The target is a YdhG-like domain-containing protein.

Target sequence: MGKLDNRIDLYIDNAAVYAQPILHHLRMLVHEACPEIIEKIKWGCPHFDYKGPVCHMAAFKNHCAFGFWKGALLPDLHHLVGEDKQHAMGHLGKIETVEDLPGDDVLITYIQNAVILNKEGIKLPKKDTAPKIELQVPDDFIERLVQVPAAGVNFEKFTASKRKEYLEWFNEAKTEATRYKRMDNAIEWIAEGKSRNWKYER

Starting minibinder sequence: GITLDDVIEAIVERVETLYAEGDLDEEPEDEEDEEDRAEMIVYMALGILEDLIDKEERKEARRIVEENLDALKSLVKGRIKELKQ

Backbone model:
């Protein structure tokens, strides 16, 4: 066993009795796979780091969970558990006994692969957290959306691209009269779920 | 049956427990870390809830979380911000 953090010792001791052998076993495999692993407590549960996050474990009242931070980059991870053991947290399903775990060599291999991802600086694809709004929705258009609830709901559901099409169309108007006419037409089309170019989108 | 409100209640309770125990004291390193924390808290709450409900309710709770994950993560972030004020 490598370097241990007493906070994980405490976590395991406070876990339900059924969980303690499971958590000890997982911890042992993590250290076998990566003797230089760093133990942490994050957000109330054990985490294991090597040049970045590698994996984590947790115990609940009747089951444990174990997950890989970069699981999306680990091939065939979903084959580690049967469908009837699928679970909301982690990649190993609901772990109620040590027998529920994949074989030790299999787990060690996956942990080693997760460590290699960090050693090589391989990151998860950047999640594109779309900024709330790139284009300002004009106040006078907001007022129109409020007056027609169906349009308001549909405009909210549009992709950023569909919203941009309408907003640019308004901004391209050379007069305010044309701009308002375009907004009025847009409200009618949006209420029906139509994009600005609905005629040409089949 | 299990509802979105039941899921929300479980999440709020988990956030409050983590806060009270000091498990949220450290600030996230960046936006990606904050997103990851929010997602893990949602799934921790679901894991707790799954031990309290039957098989059909677990399926529904999982569906509710999967269909509303972004909104539930926003709920977590908002609740943490409120607690730390």
């Amino acid at each position: 066993m490598g370097k241990l953090d007493n906070r994980i010792d405490l976590y395991i001791d406070n876990a339900a009795v059924y969980a303690q052998p499971i958590l000890h076993h997982l911890r042992m495999l993590v250290h076998e796979a990566c003797p230089e692993i760093i133990e942490k407590i994050k957000w109330g549960c054990p985490h294991f780091d090597y040049k970045g996050p590698v994996c984590h474990m947790a115990a609940f009242k009747n089951h444990c969970a174990f997950g890989f931070w970069k699981g999306a980059l680990l091939p065939d991870l979903h084959h580690l558990v049967g469908e009837d053991k699928q679970h909301a947290m982690g990649h190993l399903g609901k772990i109620e006994t040590v027998e529920d775990l994949p074989g030790d060599d299999v787990l060690i291999t996956y942990i080693q692969n997760a460590v290699i991802l960090n050693k090589e600086g391989i990151k998860l694809p950047k999640k594109d957290t779309a900024p709330k709004i790139e284009l300002q929705v004009p106040d006078d258009f907001i007022e129109r959306l409020v007056q027609v609830p169906a349009a308001g709901v549909n405009f909210e559901k549009f992709t950023a691209s569909k919203r941009k099409e309408y907003l640019e169309w308004f901004n391209e108007a050379k007069t305010e009269a044309t701009r308002y006419k375009r907004m009025d037409n847009a409200i009618e089309w949006i209420a029906e779920g139509k994009s600005r170019n609905w005629k040409y989108e089949r | 049956g299990i509802t979105l409100d039941d899921v929300i209640e479980a999440i709020v309770e988990r956030v409050e427990t983590l806060y009270a125990e000091g498990d949220l004291d450290e600030e996230p390193e960046d936006e990606e870390d904050e997103e990851d924390r929010a997602e893990m808290i949602v799934y921790m709450a679901l894991g707790i809830l799954e031990d309290l409900i039957d098989k059909e309710e677990r399926k529904e709770a999982r569906r509710i979380v999967e269909e509303n994950l972004d909104a539930l993560k926003s709920l977590v972030k908002g609740r943490i911000k409120e607690l730390k004020q």

All structures and binding effects described here come from a computational model, and none has been measured.

## Mutant 1: S74F

The predicted interaction between the target and the S74F variant benefits. Ser74, in the binder's third helix, has no steady partner, whereas phenylalanine lies against target Leu145 and Glu156. The larger, nonpolar side chain probably covers surface that serine cannot reach. Elsewhere, binder Lys81 gains a salt bridge to target Asp139, and binder Met40 loses contact with target His47. This mutant becomes the working design.

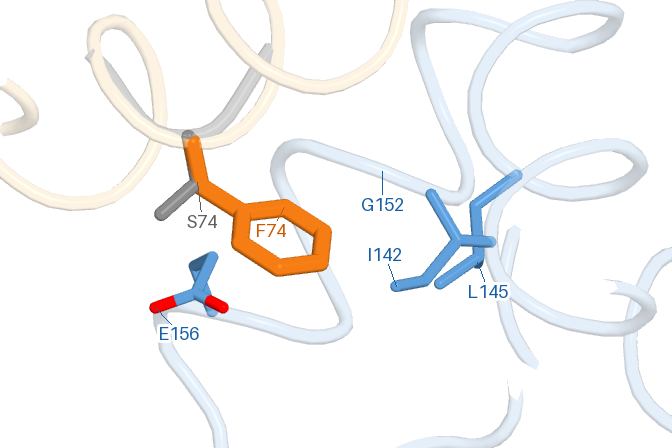
S74F, with the old binder laid onto the new pose, showing the old side chain in gray, the new one in orange and target Ile142, Leu145, Gly152 and Glu156 in blue. The close-ups each come from a single predicted structure, whose polar contacts are dashed; the discussion ignores those that don't recur across predictions.

## Mutant 2: D51H

D51H in the binder greatly weakens predicted binding to the target. Asp51, in the second helix, hydrogen-bonds to target His63 and to the backbone of target Lys61 and Asn62, and forms a salt bridge with target Lys94. With histidine, the model cannot place the binder reliably. A bulkier, largely neutral ring is presumably a poor substitute for the carboxylate in this network. Asp51 stays.

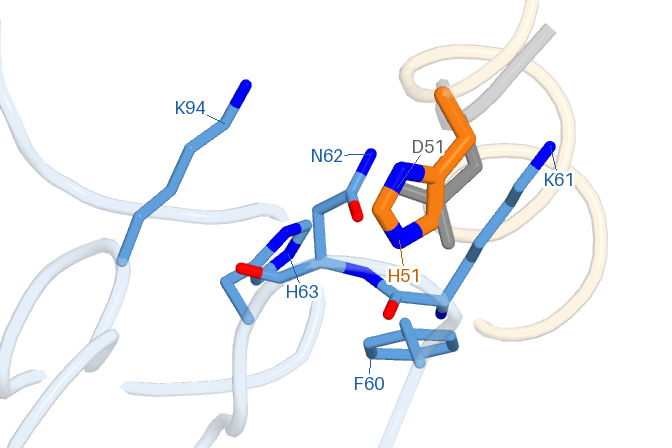
D51H beside target Phe60, Lys61, Asn62, His63 and Lys94.

## Mutant 3: L75Y

Under L75Y, the computed affinity of this binder hardly moves. Leu75, in the third helix, only grazes target Val146, Pro149 and Val153. Tyrosine rests against the first two and hydrogen-bonds to the Val146 backbone. A new hydrogen bond need not bring a net gain, since both partners give up bonds to water. The substitution is not kept.

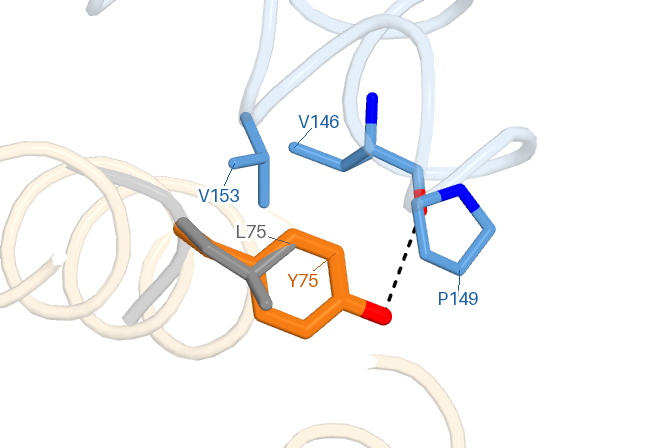
L75Y with target Val146, Pro149 and Val153.

## Mutant 4: D33M

The predicted binding outcome for D33M, with the working design as the point of comparison, is a wash. Asp33, in the second helix, forms a salt bridge with target Lys42. Methionine instead leans on target Trp43, while binder Asp36 loses its contact with that residue. The gains and losses may roughly cancel, and Asp33 is retained.

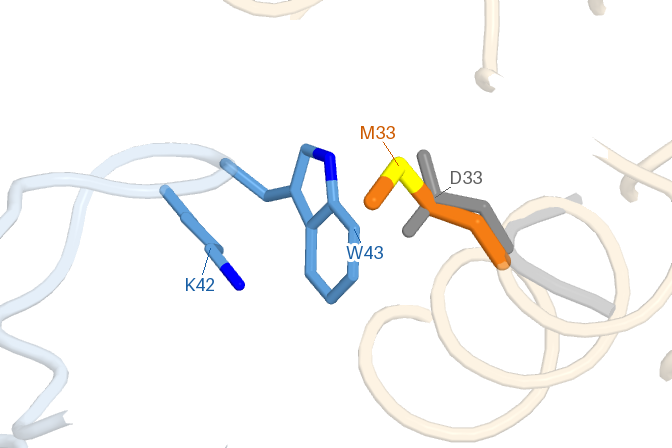
D33M near target Lys42 and Trp43.

## Mutant 5: R37L

R37L in the binder, when compared with the working design, produces looser modelled binding. Both side chains touch target Trp43 from the second helix, but arginine's long, positively charged side chain may suit the aromatic ring better. Contacts also vanish elsewhere: binder Leu4, Ile8 and Asn68 part from target Val153, Pro149 and Lys157, respectively, suggesting a shift of the whole binder. Arg37 stays.

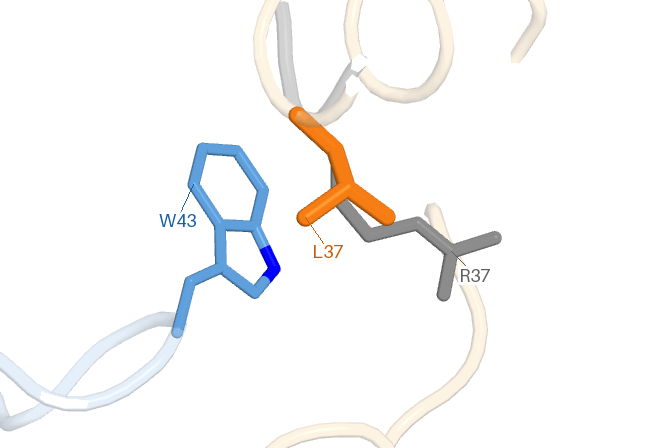
R37L next to target Trp43.

## Mutant 6: E27D

E27D, when placed in the working design, leaves predicted binding about where it was. Neither acid makes a lasting target contact from this binder loop, so shortening the side chain probably matters little. Binder Tyr43 and Leu46 lose contact with target Ala88 at no evident cost. The substitution is set aside.

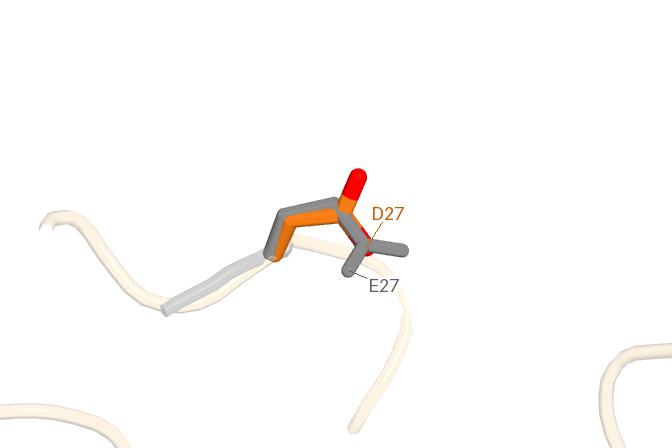
E27D, with no target residue close enough to be drawn.

## Mutant 7: M44P

The modelled interaction between the target and the M44P variant suffers severely. Met44 sits within the binder's second helix and touches target Met89; with proline, no dependable arrangement of the complex emerges. Proline lacks the backbone amide hydrogen that a helix uses for hydrogen bonding, so it probably distorts the helix that supplies much of the interface. It is not adopted.

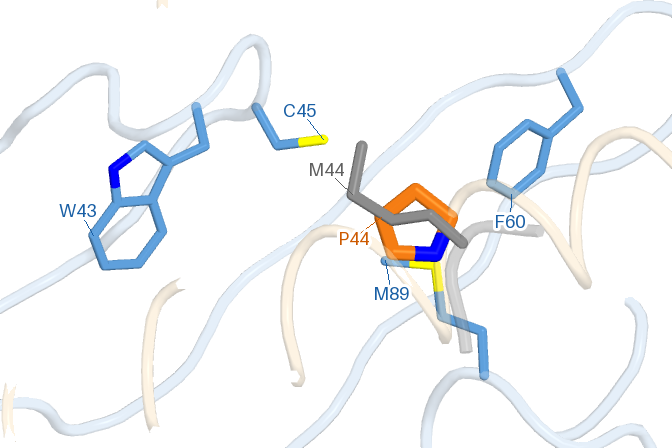
M44P among target Trp43, Cys45, Phe60 and Met89.

## Mutant 8: M40Q

M40Q in the binder is predicted to weaken binding sharply. From the second helix, Met40 nestles among target Trp43, His56, Trp69 and Met89. Glutamine still touches Trp43 and Met89 and adds a hydrogen bond to target His47, but loses His56 and Trp69. The two side chains are similar in size, so the likely problem is placing a polar amide in a largely aromatic pocket. Met40 stays.

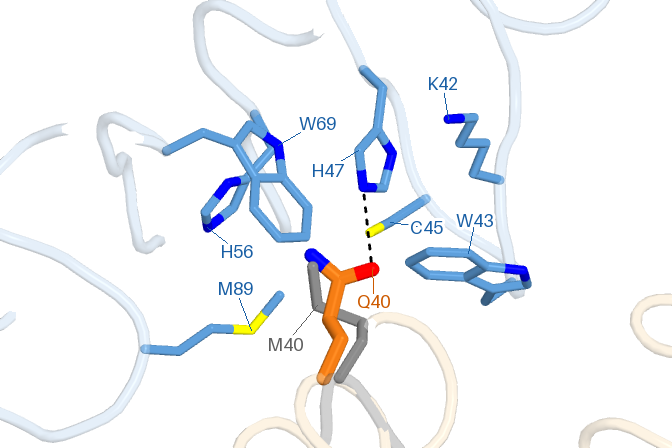
M40Q amid target residues including Trp43, His47, His56, Trp69 and Met89.

## Mutant 9: L18Y

Under L18Y, the expected affinity is essentially unchanged. Leu18, in the binder's first helix, just brushes target Trp43 and Gly44, whereas tyrosine lies against both and hydrogen-bonds to the Trp43 backbone. Binder Met44 gains contacts with target Ala58 and Phe60, and binder Glu50 with target Ala88. However, binder Met40 leaves target Met89, and binder Tyr43 and Leu46 leave Ala88. Packing appears merely to be redistributed, and Leu18 is retained.

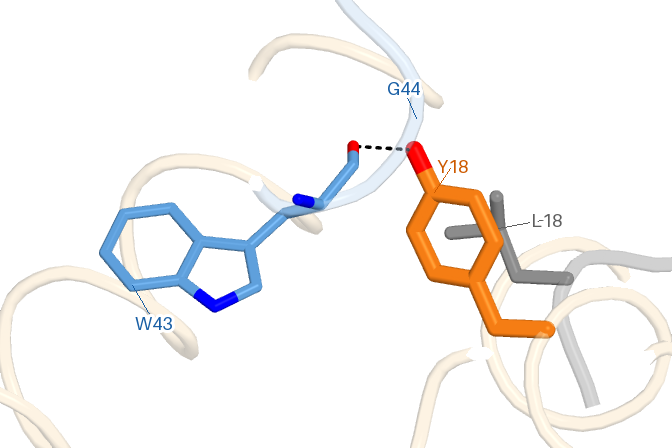
L18Y beside target Trp43 and Gly44.

## Mutant 10: R14L

The computed binding outcome for R14L, relative to the working design, is a loss. Arg14, in the first helix, makes only glancing contact with target Trp43, and leucine has no steady partner. Binder Leu4 loses target Val153, while binder Asp51 gains packing against target Lys61. These modest changes do not clearly explain the result. Arg14 stays.

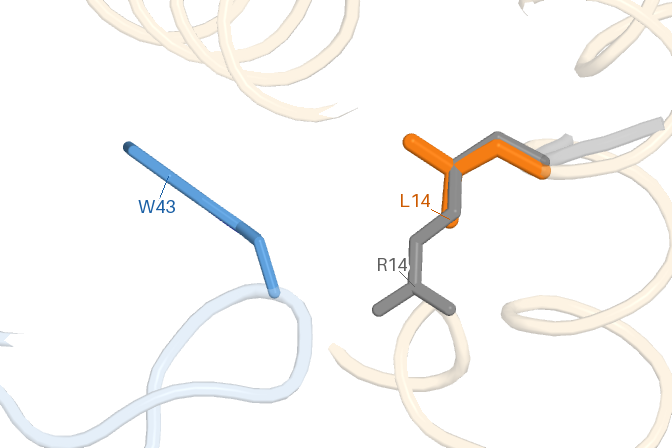
R14L with target Trp43.

## Mutant 11: D51L

Compared with the working design, D51L produces far looser predicted binding, and the model settles on no convincing complex. Leucine branches much as aspartate does, but its side chain can neither accept hydrogen bonds from the target loop at Lys61 to His63 nor pair with target Lys94. Together with D51H, this suggests that the site needs a compact, negatively charged acceptor. Asp51 is retained.

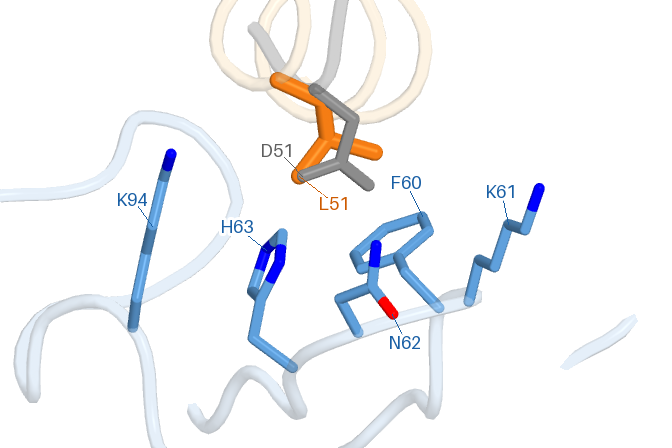
D51L near target Phe60, Lys61, Asn62, His63 and Lys94.

## Mutant 12: F74I

F74I, when placed in the working design, leaves modelled binding much as it was. Isoleucine preserves the third helix's contact with target Glu156 but gives up the one with target Leu145. An aromatic ring therefore seems unnecessary here, and a sizeable hydrophobic side chain may be enough. The working design keeps Phe74.

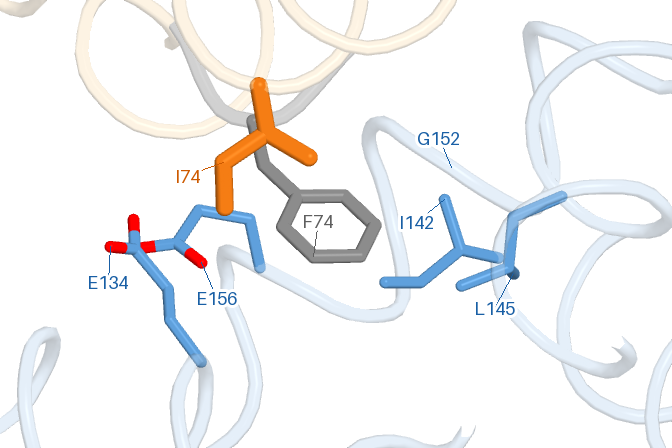
F74I with target Glu134, Ile142, Leu145, Gly152 and Glu156.

## Mutant 13: R79F

The computed interaction between the target and the R79F variant is largely unaffected. Either side chain rests on target Val146 from the third helix, and binder Met44 picks up a contact with target Trp43. Arginine's hydrocarbon stem may offer the valine as useful a surface as the ring does. Arg79 stays.

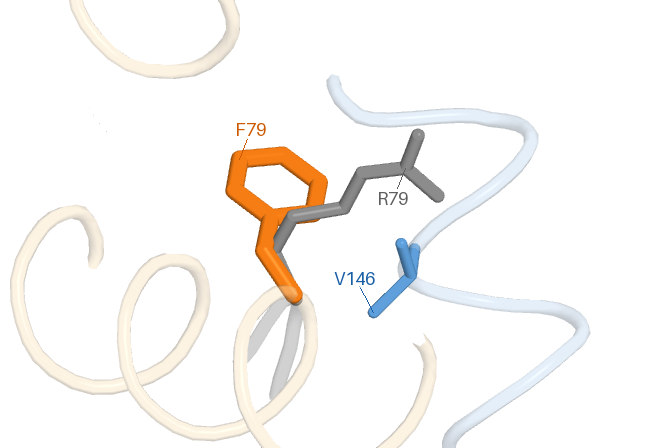
R79F beside target Val146.

## Mutant 14: R37I

R37I in the binder drastically weakens predicted binding. Arg37 lies against target Trp43, but the isoleucine mutant cannot be positioned on the target with confidence. Like leucine, isoleucine lacks arginine's charge and reach. It also branches next to the backbone, which may crowd the second helix and account for the larger loss. It is not kept.

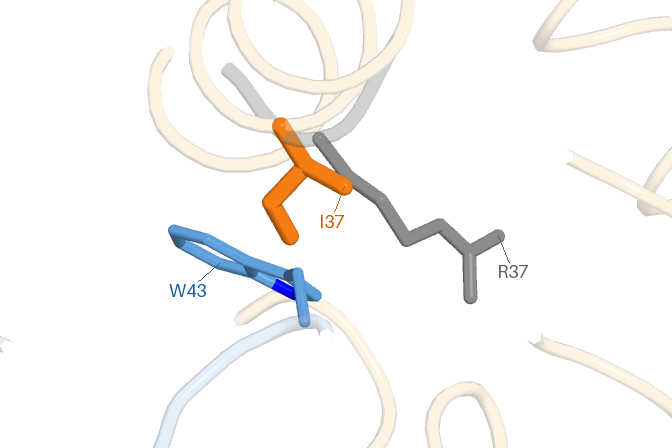
R37I next to target Trp43.

## Mutant 15: L46V

Under L46V, the predicted affinity of this binder moves upward. Leucine and valine both touch target Ala88 from the second helix. The other changes are losses: binder Met40 parts from target Met89, and binder Phe74 from target Leu145. A shorter side chain might let the helix settle more comfortably, but the contacts do not explain the gain. L46V joins S74F in the working design.

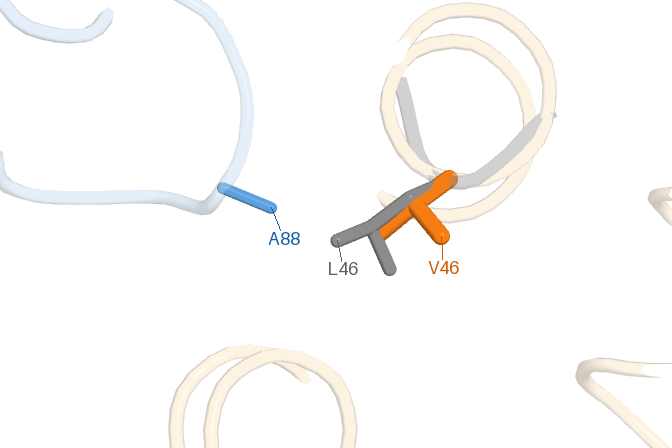
L46V beside target Ala88.

## Mutant 16: M44H

The modelled binding outcome for M44H, set against the updated working design, is a gain. Methionine touches target Met89, whereas histidine lies against target Phe60. Elsewhere, binder Arg14 hydrogen-bonds to the backbone of target Trp43, binder Leu18 meets the same tryptophan, and binder Asp51 gains packing against target Lys61. Ring-to-ring contact and these adjustments may both contribute, and histidine, unlike proline, can maintain the helical backbone. M44H is carried forward.

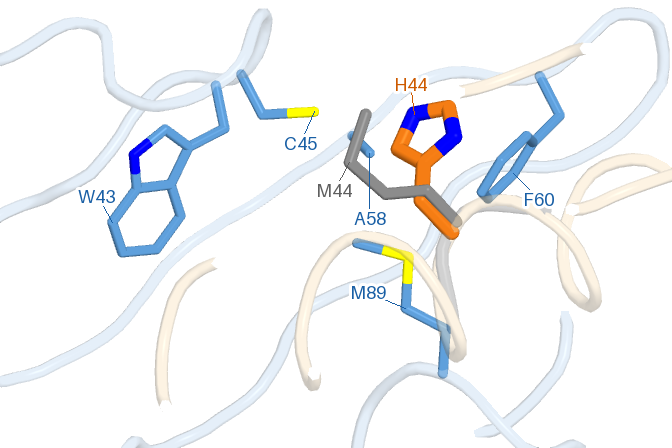
M44H among target Trp43, Cys45, Ala58, Phe60 and Met89.

## Mutant 17: G47Y

G47Y in the binder, when compared with the working design, produces much looser computed binding. Gly47, in the second helix, scarcely meets target Phe60 and His63. Tyrosine presses against both, reaches target Ala65 and His87, and makes a backbone hydrogen bond with His63. Binder His44 gains a hydrogen bond to target His56, and binder Asp51 gains one to target Asn62 and a salt bridge to target Lys94.

Against this, binder Arg14 and Leu18 lose target Trp43, and Asp51 loses its bond to the target Lys61 backbone. The bulky ring may wedge the binder into a poorer position despite the added contacts. Gly47 stays.

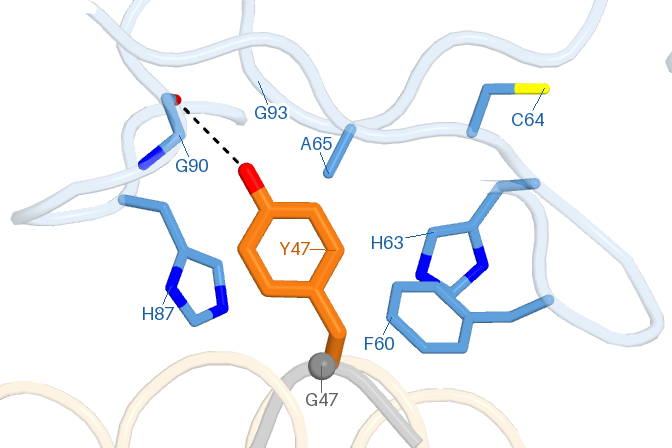
G47Y amid target residues including Phe60, His63, Ala65 and His87.

## Mutant 18: R37L

R37L, when placed in a working design that now includes Val46 and His44, shifts predicted binding very unfavorably. Leucine retains arginine's contact with target Trp43 and adds target Lys42, while binder Leu24, Glu26 and Pro28 also engage Trp43. Meanwhile, binder Arg14 and Glu50 lose their hydrogen bonds to target Trp43 and Lys94, respectively, and binder Met40 leaves target His56. As before, removing the arginine seems to disturb the interface well beyond its own site. Arg37 is retained.

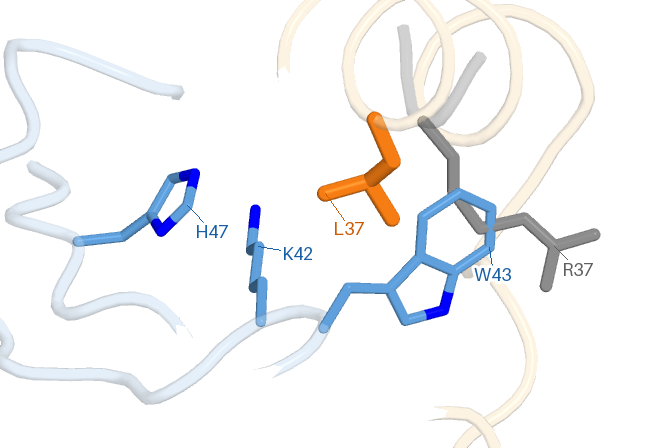
R37L with target Lys42, Trp43 and His47.

## The resulting design

The best design is S74F/L46V/M44H. It is predicted to bind far better than the starting minibinder, and its interface is modelled with confidence.

Final sequence: GITLDDVIEAIVERVETLYAEGDLDEEPEDEEDEEDRAEMIVYHAVGILEDLIDKEERKEARRIVEENLDALKFLVKGRIKELKQ

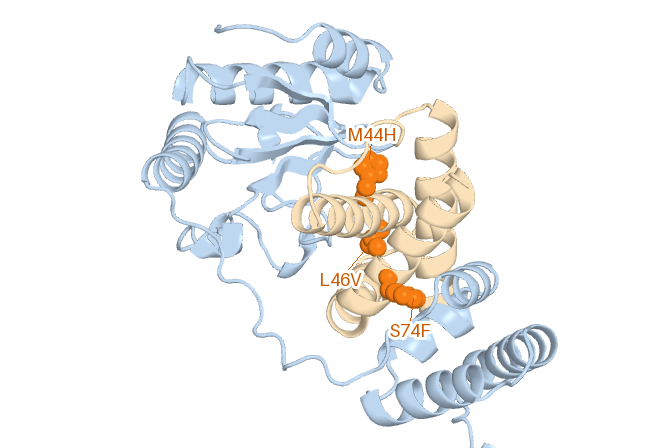
The whole final complex, with the target in pale blue, the binder in pale orange and the side chains changed by S74F/L46V/M44H as orange spheres.

## What the target wants from a binder

The predictions favor an interface carried by the binder's second helix. They call for nonpolar Met40 in the pocket of target Trp43, His56 and Trp69, for long, charged Arg37 against target Trp43, and for the carboxylate of Asp51 at the target loop from Lys61 to His63. Between these anchors, they prefer histidine at binder position 44, facing target Phe60, with compact valine at 46 and glycine rather than tyrosine at 47. On the flanking helices, they favor arginine at 14 and a sizeable hydrophobic residue at 74, where phenylalanine and isoleucine perform similarly.

The substitutions to avoid, by the same predictions, are a polar amide at binder position 40, aliphatic replacements for Arg14 or Arg37, proline at 44, a bulky ring at 47 and loss of the acid at 51. Aromatic residues at 18, 75 or 79, methionine at 33 and aspartate at 27 are tolerated but offer no expected advantage.